# Editing a helical minibinder against a HEAT repeat protein

The starting design was a 93-residue helical minibinder that laid its first two helices against a HEAT repeat domain-containing protein from Methanomicrobiales. All structures and binding effects described here, however plausible, were computed rather than measured.

Target sequence: MSYMDIENLSMDELLKLLRHREIEIRWRAARALGSCGGDAVNPLIARLYDDDQNVRMLSIWSLGRIGDKRAIGPISRALHDPDTMIQIASEGALSRLRRS

Starting binder: SFSDSAFNFVMFLIKEDPEVAARYLRRLLNKAREQDRRIYRELLRSLEEAVEEKLEESDENDEGEEAEILRAMLKALREFLEEEEEEEEEEEE

Here is the predicted structure of the unmutated complex.
């Protein structure tokens, strides 16, 4: 393998990569976390309070992809985040969560 | 910048989650209208190309919900860019 396979990293490592300087690495980590299932839900909810808007936005997207309804409450509060991109990400994730 | 993060996220979503991408794009275009639209021109053309590419991966007879979403996104991007061109022409007059 001539490249790092981010999808094989531990959950703790994936969560750290959400703030990586390179945007493609951040997106791959969020995609991988979105495939982790219920075990990632509580750690991702904790990231909704991160100072970094990219971490918050990606965590919201990953939670929406996981589809676990435990995230509805926390993401509903993120609709009131002063950051417009967090509001938009929250609307998208809630739409996905409410449909399943 | 804040805007760069948004555009890059929509680029990712076009491939991974078109329904969410469409929601995101609609809000992004509204925000771009509130600011100088010319700053976003090249990034929006990149989104247009990504949507076109994703549509080309679909069967040309695809009547599915995803293809309809992508076509709606493409229409919105093209209308926004046409509006931008019209504004520039009016300012030059």
């Amino acid at each position: 393998m001539s490249y790092m396979d981010i999808e094989n990293l531990s959950m703790d490592e994936l969560l750290k990569l959400l703030r990586h300087r390179e945007i493609e690495i951040r997106w791959r980590a969020a995609r991988a976390l979105g495939s982790c299932g219920g075990d990632a839900v509580n750690p991702l909810i904790a990231r909704l309070y991160d100072d970094d808007q990219n971490v918050r936005m990606l965590s919201i997207w990953s939670l929406g992809r996981i589809g676990d309804k435990r995230a509805i409450g926390p993401i509903s509060r993120a609709l009131h985040d002063p950051d417009t991109m967090i509001q938009i990400a929250s609307e998208g994730a809630l739409s996905r969560l409410r449909r399943s | 910048s804040f805007s760069d993060s948004a555009f890059n996220f929509v680029m990712f979503l076009i491939k991974e989650d078109p329904e969410v991408a469409a929601r995101y794009l609609r809000r992004l275009l509204n925000k771009a209208r509130e600011q100088d639209r010319r700053i976003y021109r090249e990034l929006l053309r990149s989104l247009e190309e990504a949507v076109e590419e994703k549509l080309e991966e679909s069967d040309e007879n695809d009547e599915g919900e995803e293809a309809e979403i992508l076509r709606a996104m493409l229409k919105a991007l093209r209308e926004f860019l046409e509006e931008e061109e019209e504004e520039e022409e009016e300012e030059e007059e």

On binder helix 1, Phe9 rested on the target's Met57 and Leu58, and Phe12 on its Trp27 and Trp61. On helix 2, Tyr24 covered target Met85, Ile88 and Ala89. Salt bridges bordered this hydrophobic patch, joining binder Glu16, Asp17, Glu19 and Arg27 to target Arg31, Arg96, Arg99 and Glu91, respectively.

Each step edited the current lead, the best design up to that point, and was compared with it.

## Step 1: Ser5 to His, Ala6 to Leu, Asp17 to Glu, Arg27 to Glu

Taken together, these edits appeared to disfavor predicted binding strongly. Binder Ser5 had hydrogen-bonded to target Asn54, Ala6 had touched Met85, and Asp17 and Arg27 had formed salt bridges. The variant could not be placed reliably. Putting a negative charge opposite target Glu91 may have hurt, but no edit was isolated.

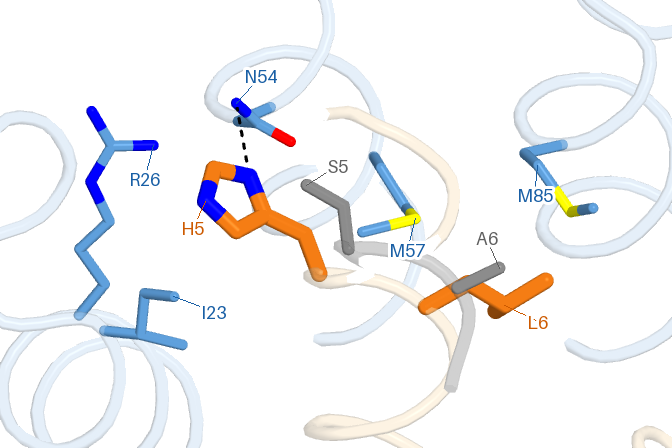
Binder Ser5 to His and Ala6 to Leu near target Asn54, Met57 and Met85, with old side chains in gray, new ones in orange and target residues in blue. Here and below, any dashes link polar atoms that lie close in one sampled model; the discussion ignores those that don't recur across predictions.

## Step 2: Glu16 to Gln

Under this variant, the modelled interaction was disfavored. Glu16, on binder helix 1, had lain against target Arg31 and paired with its charge, whereas the variant had no dependable pose. Glutamine has nearly the same shape but is neutral, which suggested that the charge mattered.

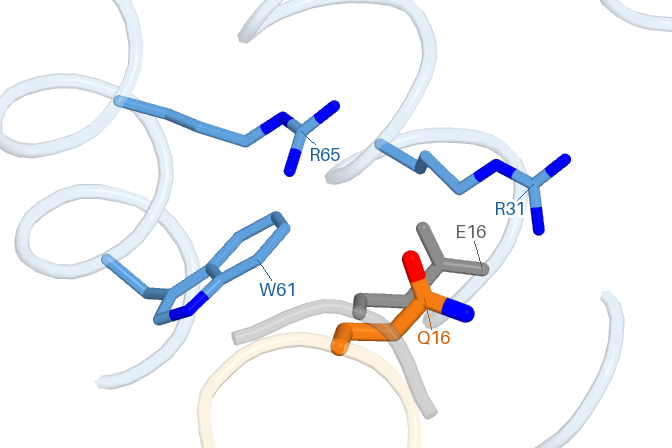
Binder Glu16 to Gln, with target Arg31, Trp61 and Arg65.

## Step 3: Leu13 to Ile

When this edit was applied, predicted binding went down. Binder Leu13 had only grazed target Trp61, and the variant's placement was uncertain. So faint a contact explained little. Isoleucine branches close to the backbone and may have fitted helix 1 less comfortably.

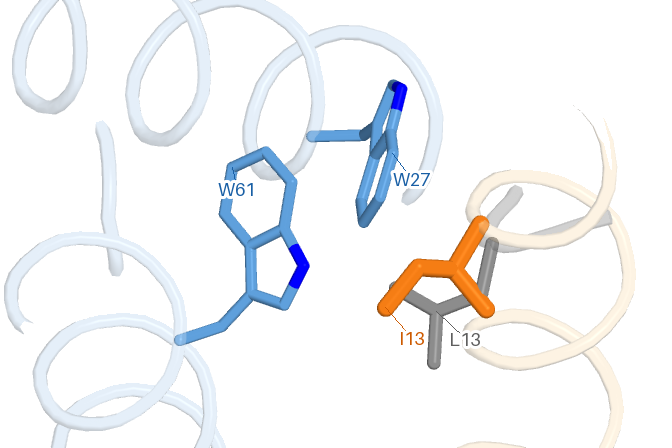
Binder Leu13 to Ile, with target Trp27 and Trp61.

## Step 4: Glu16 to Leu

For binding the target, this edit presumably made the design far inferior to the current lead. No convincing pose emerged. Leucine could offer neither a salt bridge nor a hydrogen bond to target Arg31, which may explain why it fared worse than glutamine.

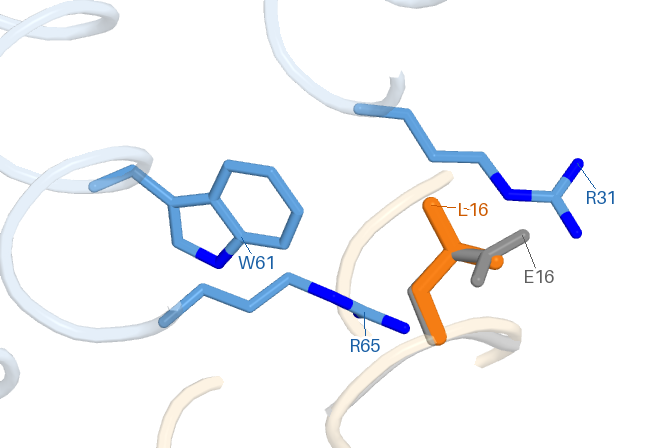
Binder Glu16 to Leu, laid onto the earlier design's pose, with target Arg31, Trp61 and Arg65.

## Step 5: Asn8 to Glu, Leu13 to Ser, Glu16 to Ser, Arg27 to Ile

Owing to these edits, the modelled complex weakened greatly, and its arrangement became unclear. Binder Asn8 had leaned on target Ile23 and Trp27, and Leu13 had brushed Trp61. Replacing Glu16 and Arg27 removed the charges facing target Arg31 and Glu91, a plausible but unseparated part of the cost.

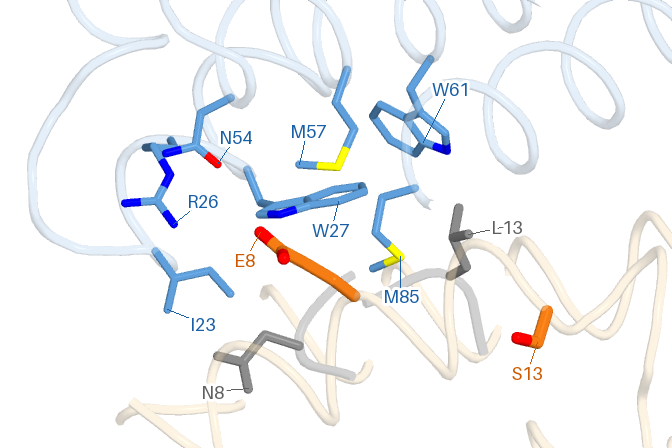
Binder Asn8 to Glu and Leu13 to Ser, with target Ile23, Trp27 and Trp61.

## Step 6: Asp17 to Tyr

Taken on its own, this edit appeared to disfavor predicted binding. Asp17, in the loop between binder helices 1 and 2, had paired with target Arg96. The variant had no trustworthy pose. A bulky, neutral ring probably served this position less well than a small acid beside an arginine.

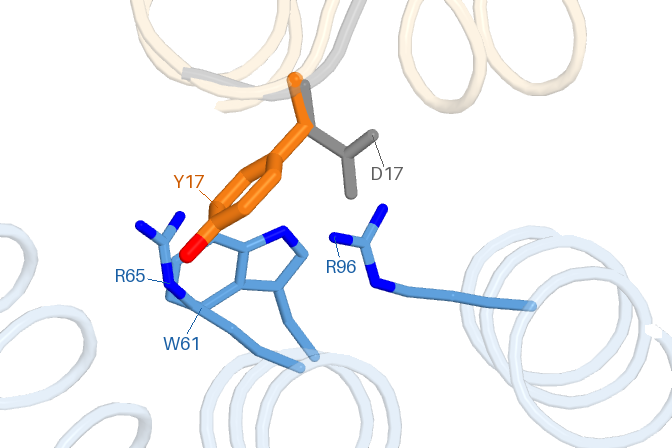
Binder Asp17 to Tyr, laid onto the earlier design's pose, with target Trp61, Arg65 and Arg96.

## Step 7: Phe9 to Tyr, Glu16 to Phe, Val20 to Ile, Arg23 to Glu

Under this variant, the predicted interaction was essentially unaffected, and the current lead stayed. Binder Tyr9 kept target Met57 and exchanged Leu58 for Trp27 and Met85. Phe16 gave up the salt bridge but lay against target Trp27, Arg31 and Trp61. On helix 2, Ile20 touched target Arg96 instead of Gly92, while Glu23 lost the hydrogen bond to target Ser95.

An acid at position 16 was therefore not indispensable in every setting. Aromatic packing may have compensated, although the accompanying edits could also have done so.

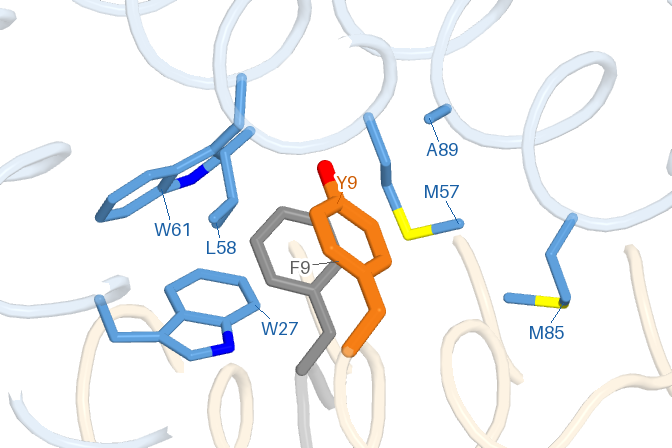
Binder Phe9 to Tyr, with target Trp27, Met57, Leu58 and Met85.

## Step 8: Phe2 to Met, Leu13 to Ala, Tyr24 to Phe, Arg27 to Asp

With these edits applied, predicted binding went down and the pose was unresolved. Binder Phe2 and Leu13 had made little or no contact, whereas Tyr24 and Arg27 had both rested on target Ile88. Repulsion between the new Asp27 and target Glu91 was one possible cause among several.

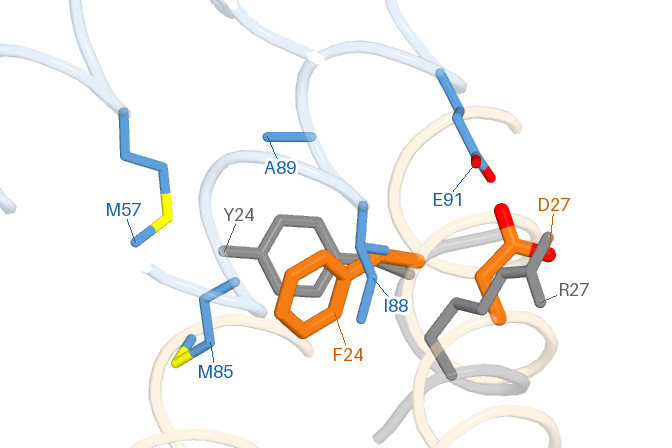
Binder Tyr24 to Phe and Arg27 to Asp, with target Met85, Ile88 and Glu91.

## Step 9: Glu19 to Gln

This edit presumably left the design on par with the current lead for binding, and it was not kept. On binder helix 2, the salt bridge to target Arg99 became a glancing contact, while binder Glu16 gained packing against target Trp61. The bridge seemed expendable, as exposed ion pairs often are when water competes for both partners.

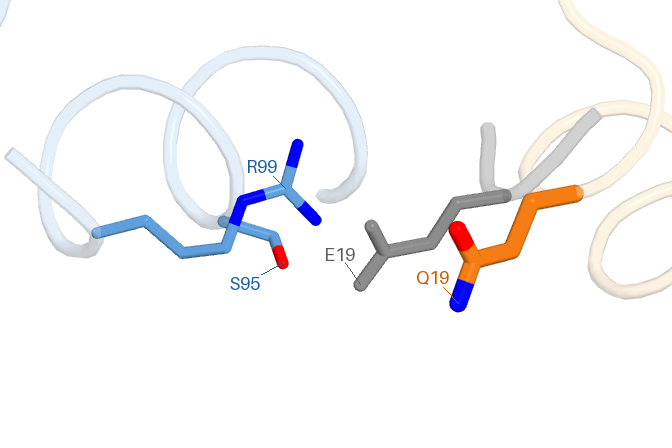
Binder Glu19 to Gln, with target Ser95 and Arg99.

## Step 10: Lys15 to Arg

Owing to this edit, the modelled complex strengthened, and the variant became the current lead. Lys15, on binder helix 1, had made no lasting contact. Arginine formed a salt bridge with target Glu24 and lay against Trp27, while binder Met11 and Glu16 gained contacts with target Trp27 and Trp61, respectively.

The charge was unchanged, so the benefit probably came from arginine's reach and its flat guanidinium group, which suits both carboxylates and aromatic rings.

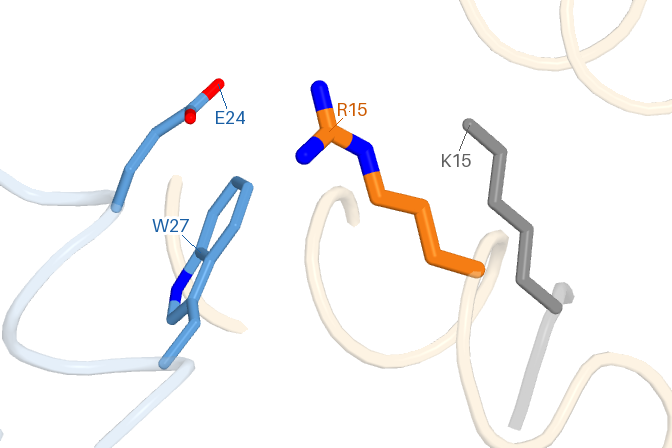
Binder Lys15 to Arg, with target Glu24 and Trp27.

## Step 11: Asn8 to Gly, Phe9 to Leu, Tyr24 to Trp, Leu28 to Val

Together, these edits appeared to disfavor predicted binding heavily, leaving no credible pose. In the current lead, binder Asn8 touched target Ile23, and Phe9 spanned Met57, Leu58, Met85 and Ala89. Binder Tyr24 hydrogen-bonded to target Glu91, and Leu28 met Met85. Reshaping so much of the patch may have spoiled its fit, and glycine could also have loosened helix 1.

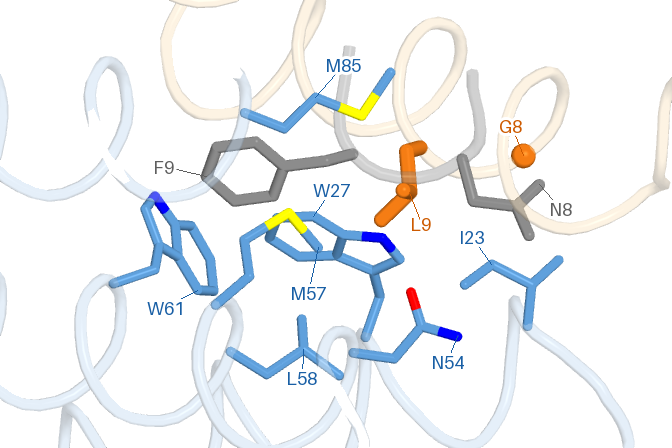
Binder Phe9 to Leu and Asn8 to Gly, with target Ile23, Met57, Leu58 and Met85.

## Step 12: Phe2 to Tyr, Asn8 to Met, Phe12 to His, Arg15 to Ile

Under this variant, the modelled interaction was disfavored. Binder Tyr2 remained out of contact, and Met8 still touched target Ile23. His12 kept target Trp27 and hydrogen-bonded to Glu24, but left Leu58 and Trp61. Ile15 lost the arginine's contacts, and the pose shifted, breaking binder Ser5's hydrogen bond to target Asn54. Removing Arg15 may have contributed, but the edits could not be judged separately.

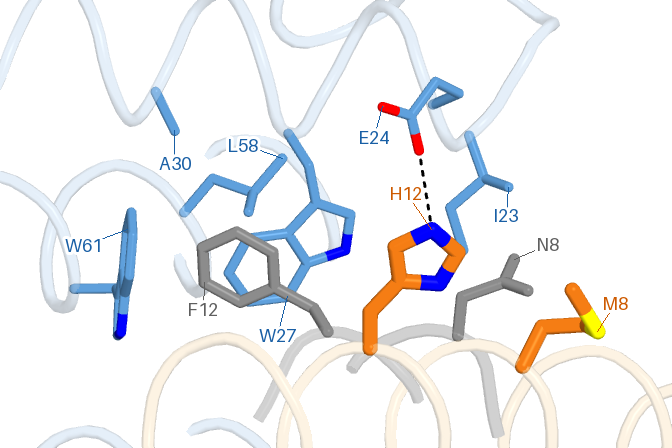
Binder Phe12 to His and Asn8 to Met, with target Ile23, Glu24, Trp27 and Trp61.

## Step 13: Arg23 to His

When this edit was applied, predicted binding went down. Arg23, on binder helix 2, had no persistent contact in the current lead. Histidine nestled against target Ile88, Glu91 and Gly92, hydrogen-bonding to Glu91 and the Ile88 backbone. Helix 1 contacts also rearranged, with binder Phe9 losing target Ala89 and Phe12 losing Leu58. Those losses may have outweighed the local gains, though the contacts gave no clear explanation.

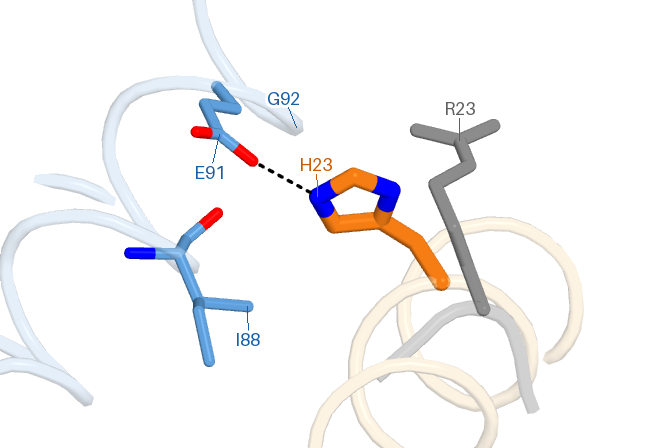
Binder Arg23 to His, with target Ile88, Glu91 and Gly92.

## Step 14: Glu16 to Asp

For binding, this edit presumably made the design far inferior to the current lead. Binder Glu16 had bridged to target Arg31 and rested on Trp61, and the variant found no reliable placement. Aspartate keeps the charge but is shorter and less favorable in helices. Charge alone was apparently insufficient, and reach probably mattered too.

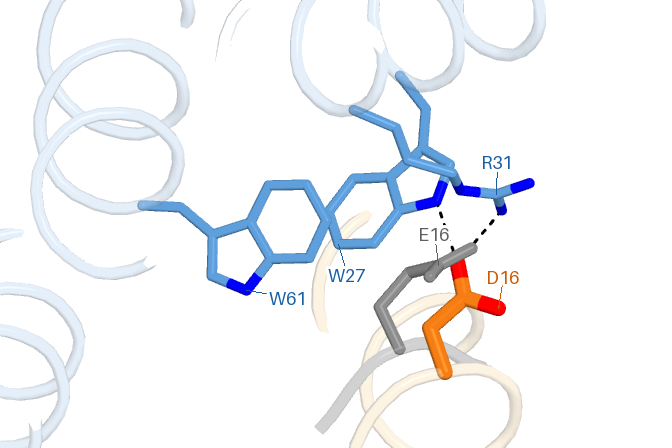
Binder Glu16 to Asp, with target Trp27, Arg31 and Trp61.

## Step 15: Ser5 to Thr, Ala6 to Gln, Phe9 to Leu, Leu13 to Ile

Owing to these edits, the modelled complex weakened sharply and had no well-defined pose. Binder Ser5 had hydrogen-bonded to target Gln53 and Asn54, Ala6 had touched Met85, and Phe9 had filled the hydrophobic patch. Ile13 had already been unfavorable alone. Leu9 had now appeared in two very poor variants, hinting, without proof, that this position preferred a ring.

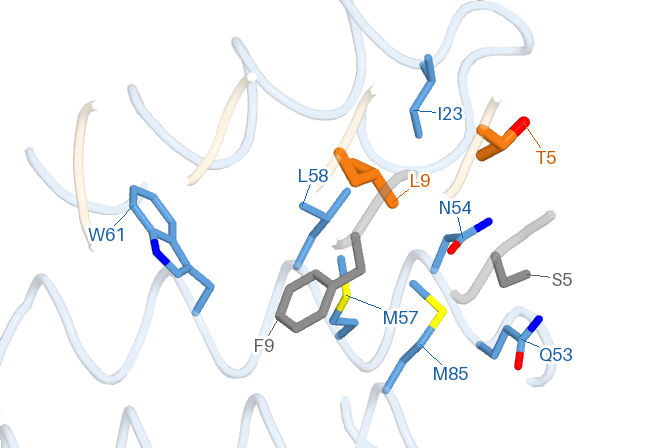
Binder Phe9 to Leu and Ser5 to Thr, with target Gln53, Asn54, Met57 and Leu58.

## Step 16: Ser5 to Arg, Phe9 to Tyr, Leu13 to Met, Tyr24 to Phe

Taken together, these edits appeared to favor predicted binding, and all were carried forward. Binder Arg5 traded serine's hydrogen bonds for a salt bridge to target Asp83 and packing along Gln53 and Met85. Tyr9 retained target Met57 and Ala89, while Met13, like leucine, only skimmed Trp61. Phe24 lost the hydrogen bond to target Glu91 and lay on Met85 and Ile88.

Elsewhere, binder Glu16 gained a bridge to target Arg65 and Leu28 reached Ile88, while Asp17 lost its bridge to Arg96. The new charge pairs and hydrophobic packing may have helped, but no single edit could take the credit.

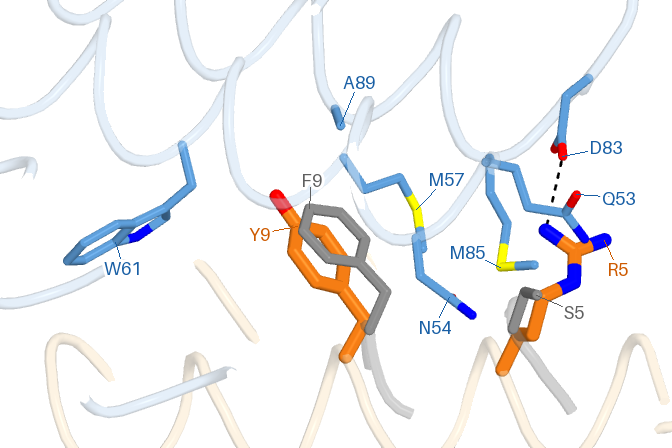
Binder Phe9 to Tyr and Ser5 to Arg, with target Gln53, Met57, Asp83 and Met85.

## Step 17: Leu44 to Ile

Under this variant, the predicted interaction was disfavored. Neither side chain, on binder helix 3, made steady contact with the target. Yet the interface changed: binder Phe2 gained target Thr84, while Tyr9 lost Ala89, Phe12 lost Leu58, and Glu16 lost its bridge to Arg65. Altered packing within the binder may have moved the binding helices.

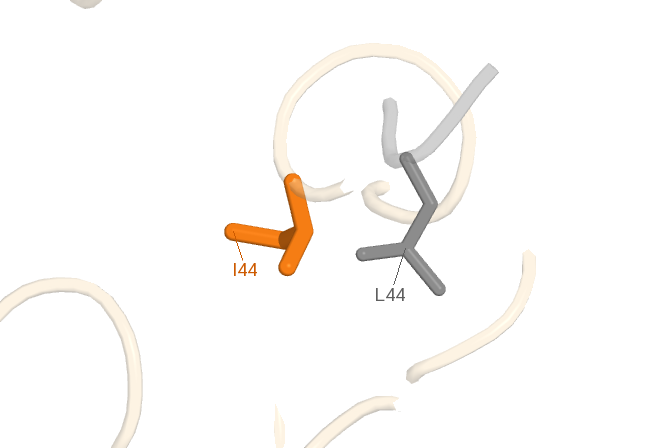
Binder Leu44 to Ile, with no target residue close enough to be drawn.

## Step 18: Phe12 to Asp

With this edit applied, predicted binding fell steeply. Binder Phe12 had sat among target Trp27, Arg31, Leu58 and Trp61, and the variant could not be positioned with confidence. A short, charged side chain probably lost that packing and was costly to bury between tryptophans.

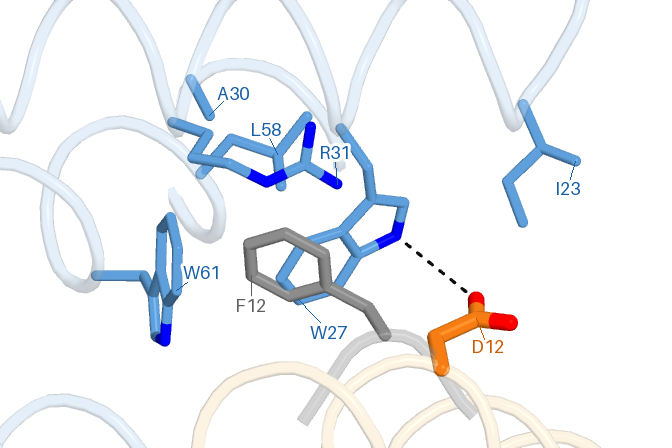
Binder Phe12 to Asp, with target Trp27, Arg31, Leu58 and Trp61.

## Step 19: Phe12 to His

For binding the target, this edit presumably made the design superior to the current lead, and it was kept. Binder His12 retained target Trp27 and Trp61 but released Arg31 and Leu58. Binder Arg5 gained a hydrogen bond to target Gln53, Tyr9 moved from Met57 to Trp27, Met13 reached Arg96, and Glu16 stopped packing on Arg31.

Unlike aspartate, histidine preserves a flat aromatic ring, and its smaller size may have let its neighbors settle. The setback in step 12 therefore probably reflected the accompanying edits or the earlier background.

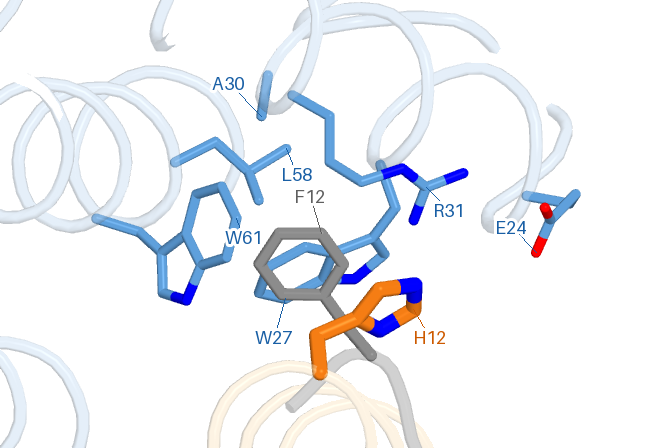
Binder Phe12 to His, with target Trp27, Arg31, Leu58 and Trp61.

## The resulting design

The best design was that of step 19, with a confidently modelled interface and far better predicted binding than the start. It carried Ser5 to Arg, Phe9 to Tyr, Phe12 to His, Leu13 to Met, Lys15 to Arg and Tyr24 to Phe.

Final binder: SFSDRAFNYVMHMIREDPEVAARFLRRLLNKAREQDRRIYRELLRSLEEAVEEKLEESDENDEGEEAEILRAMLKALREFLEEEEEEEEEEEE

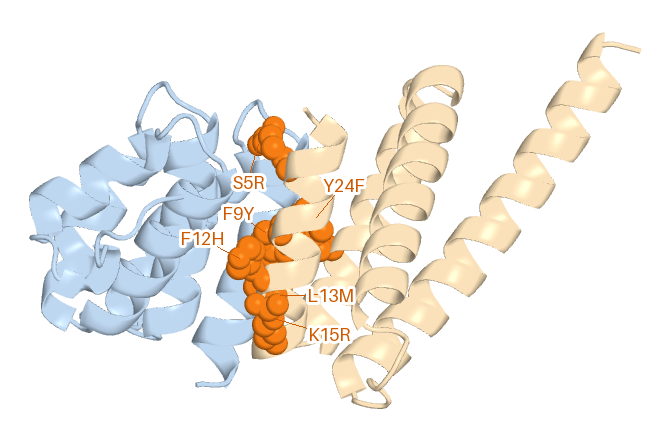
The whole final complex, with the target in pale blue, the binder in pale orange and side chains that differ from the start as orange spheres.

## What this target wants from a binder

The predictions favored aromatic rings at binder positions 9 and 12, against target Trp27 and Trp61, with histidine the best residue tried at 12. Binder Phe24 and Leu28 covered the neighboring hydrophobic surface around target Ile88, although their individual contributions were not isolated.

Around this center, the predictions favored long charged side chains. Glutamate did best among single changes at binder position 16, finally pairing with target Arg65 and Arg96. Binder Arg5 faced target Asp83, and Arg27 faced Glu91, though both positions were varied only in groups. Arginine was preferred to lysine at binder position 15 and to histidine at 23, even though Arg15's contacts did not persist in the final model. Binder Asp17 was better left in place, whereas Glu19's charge seemed optional.

The predictions argued against aspartate at binder positions 12 and 16, glutamine or leucine at 16, tyrosine at 17, and isoleucine at 13 or 44. On the weaker evidence of combined edits, they also discouraged leucine at position 9 and an acid at position 27, opposite target Glu91.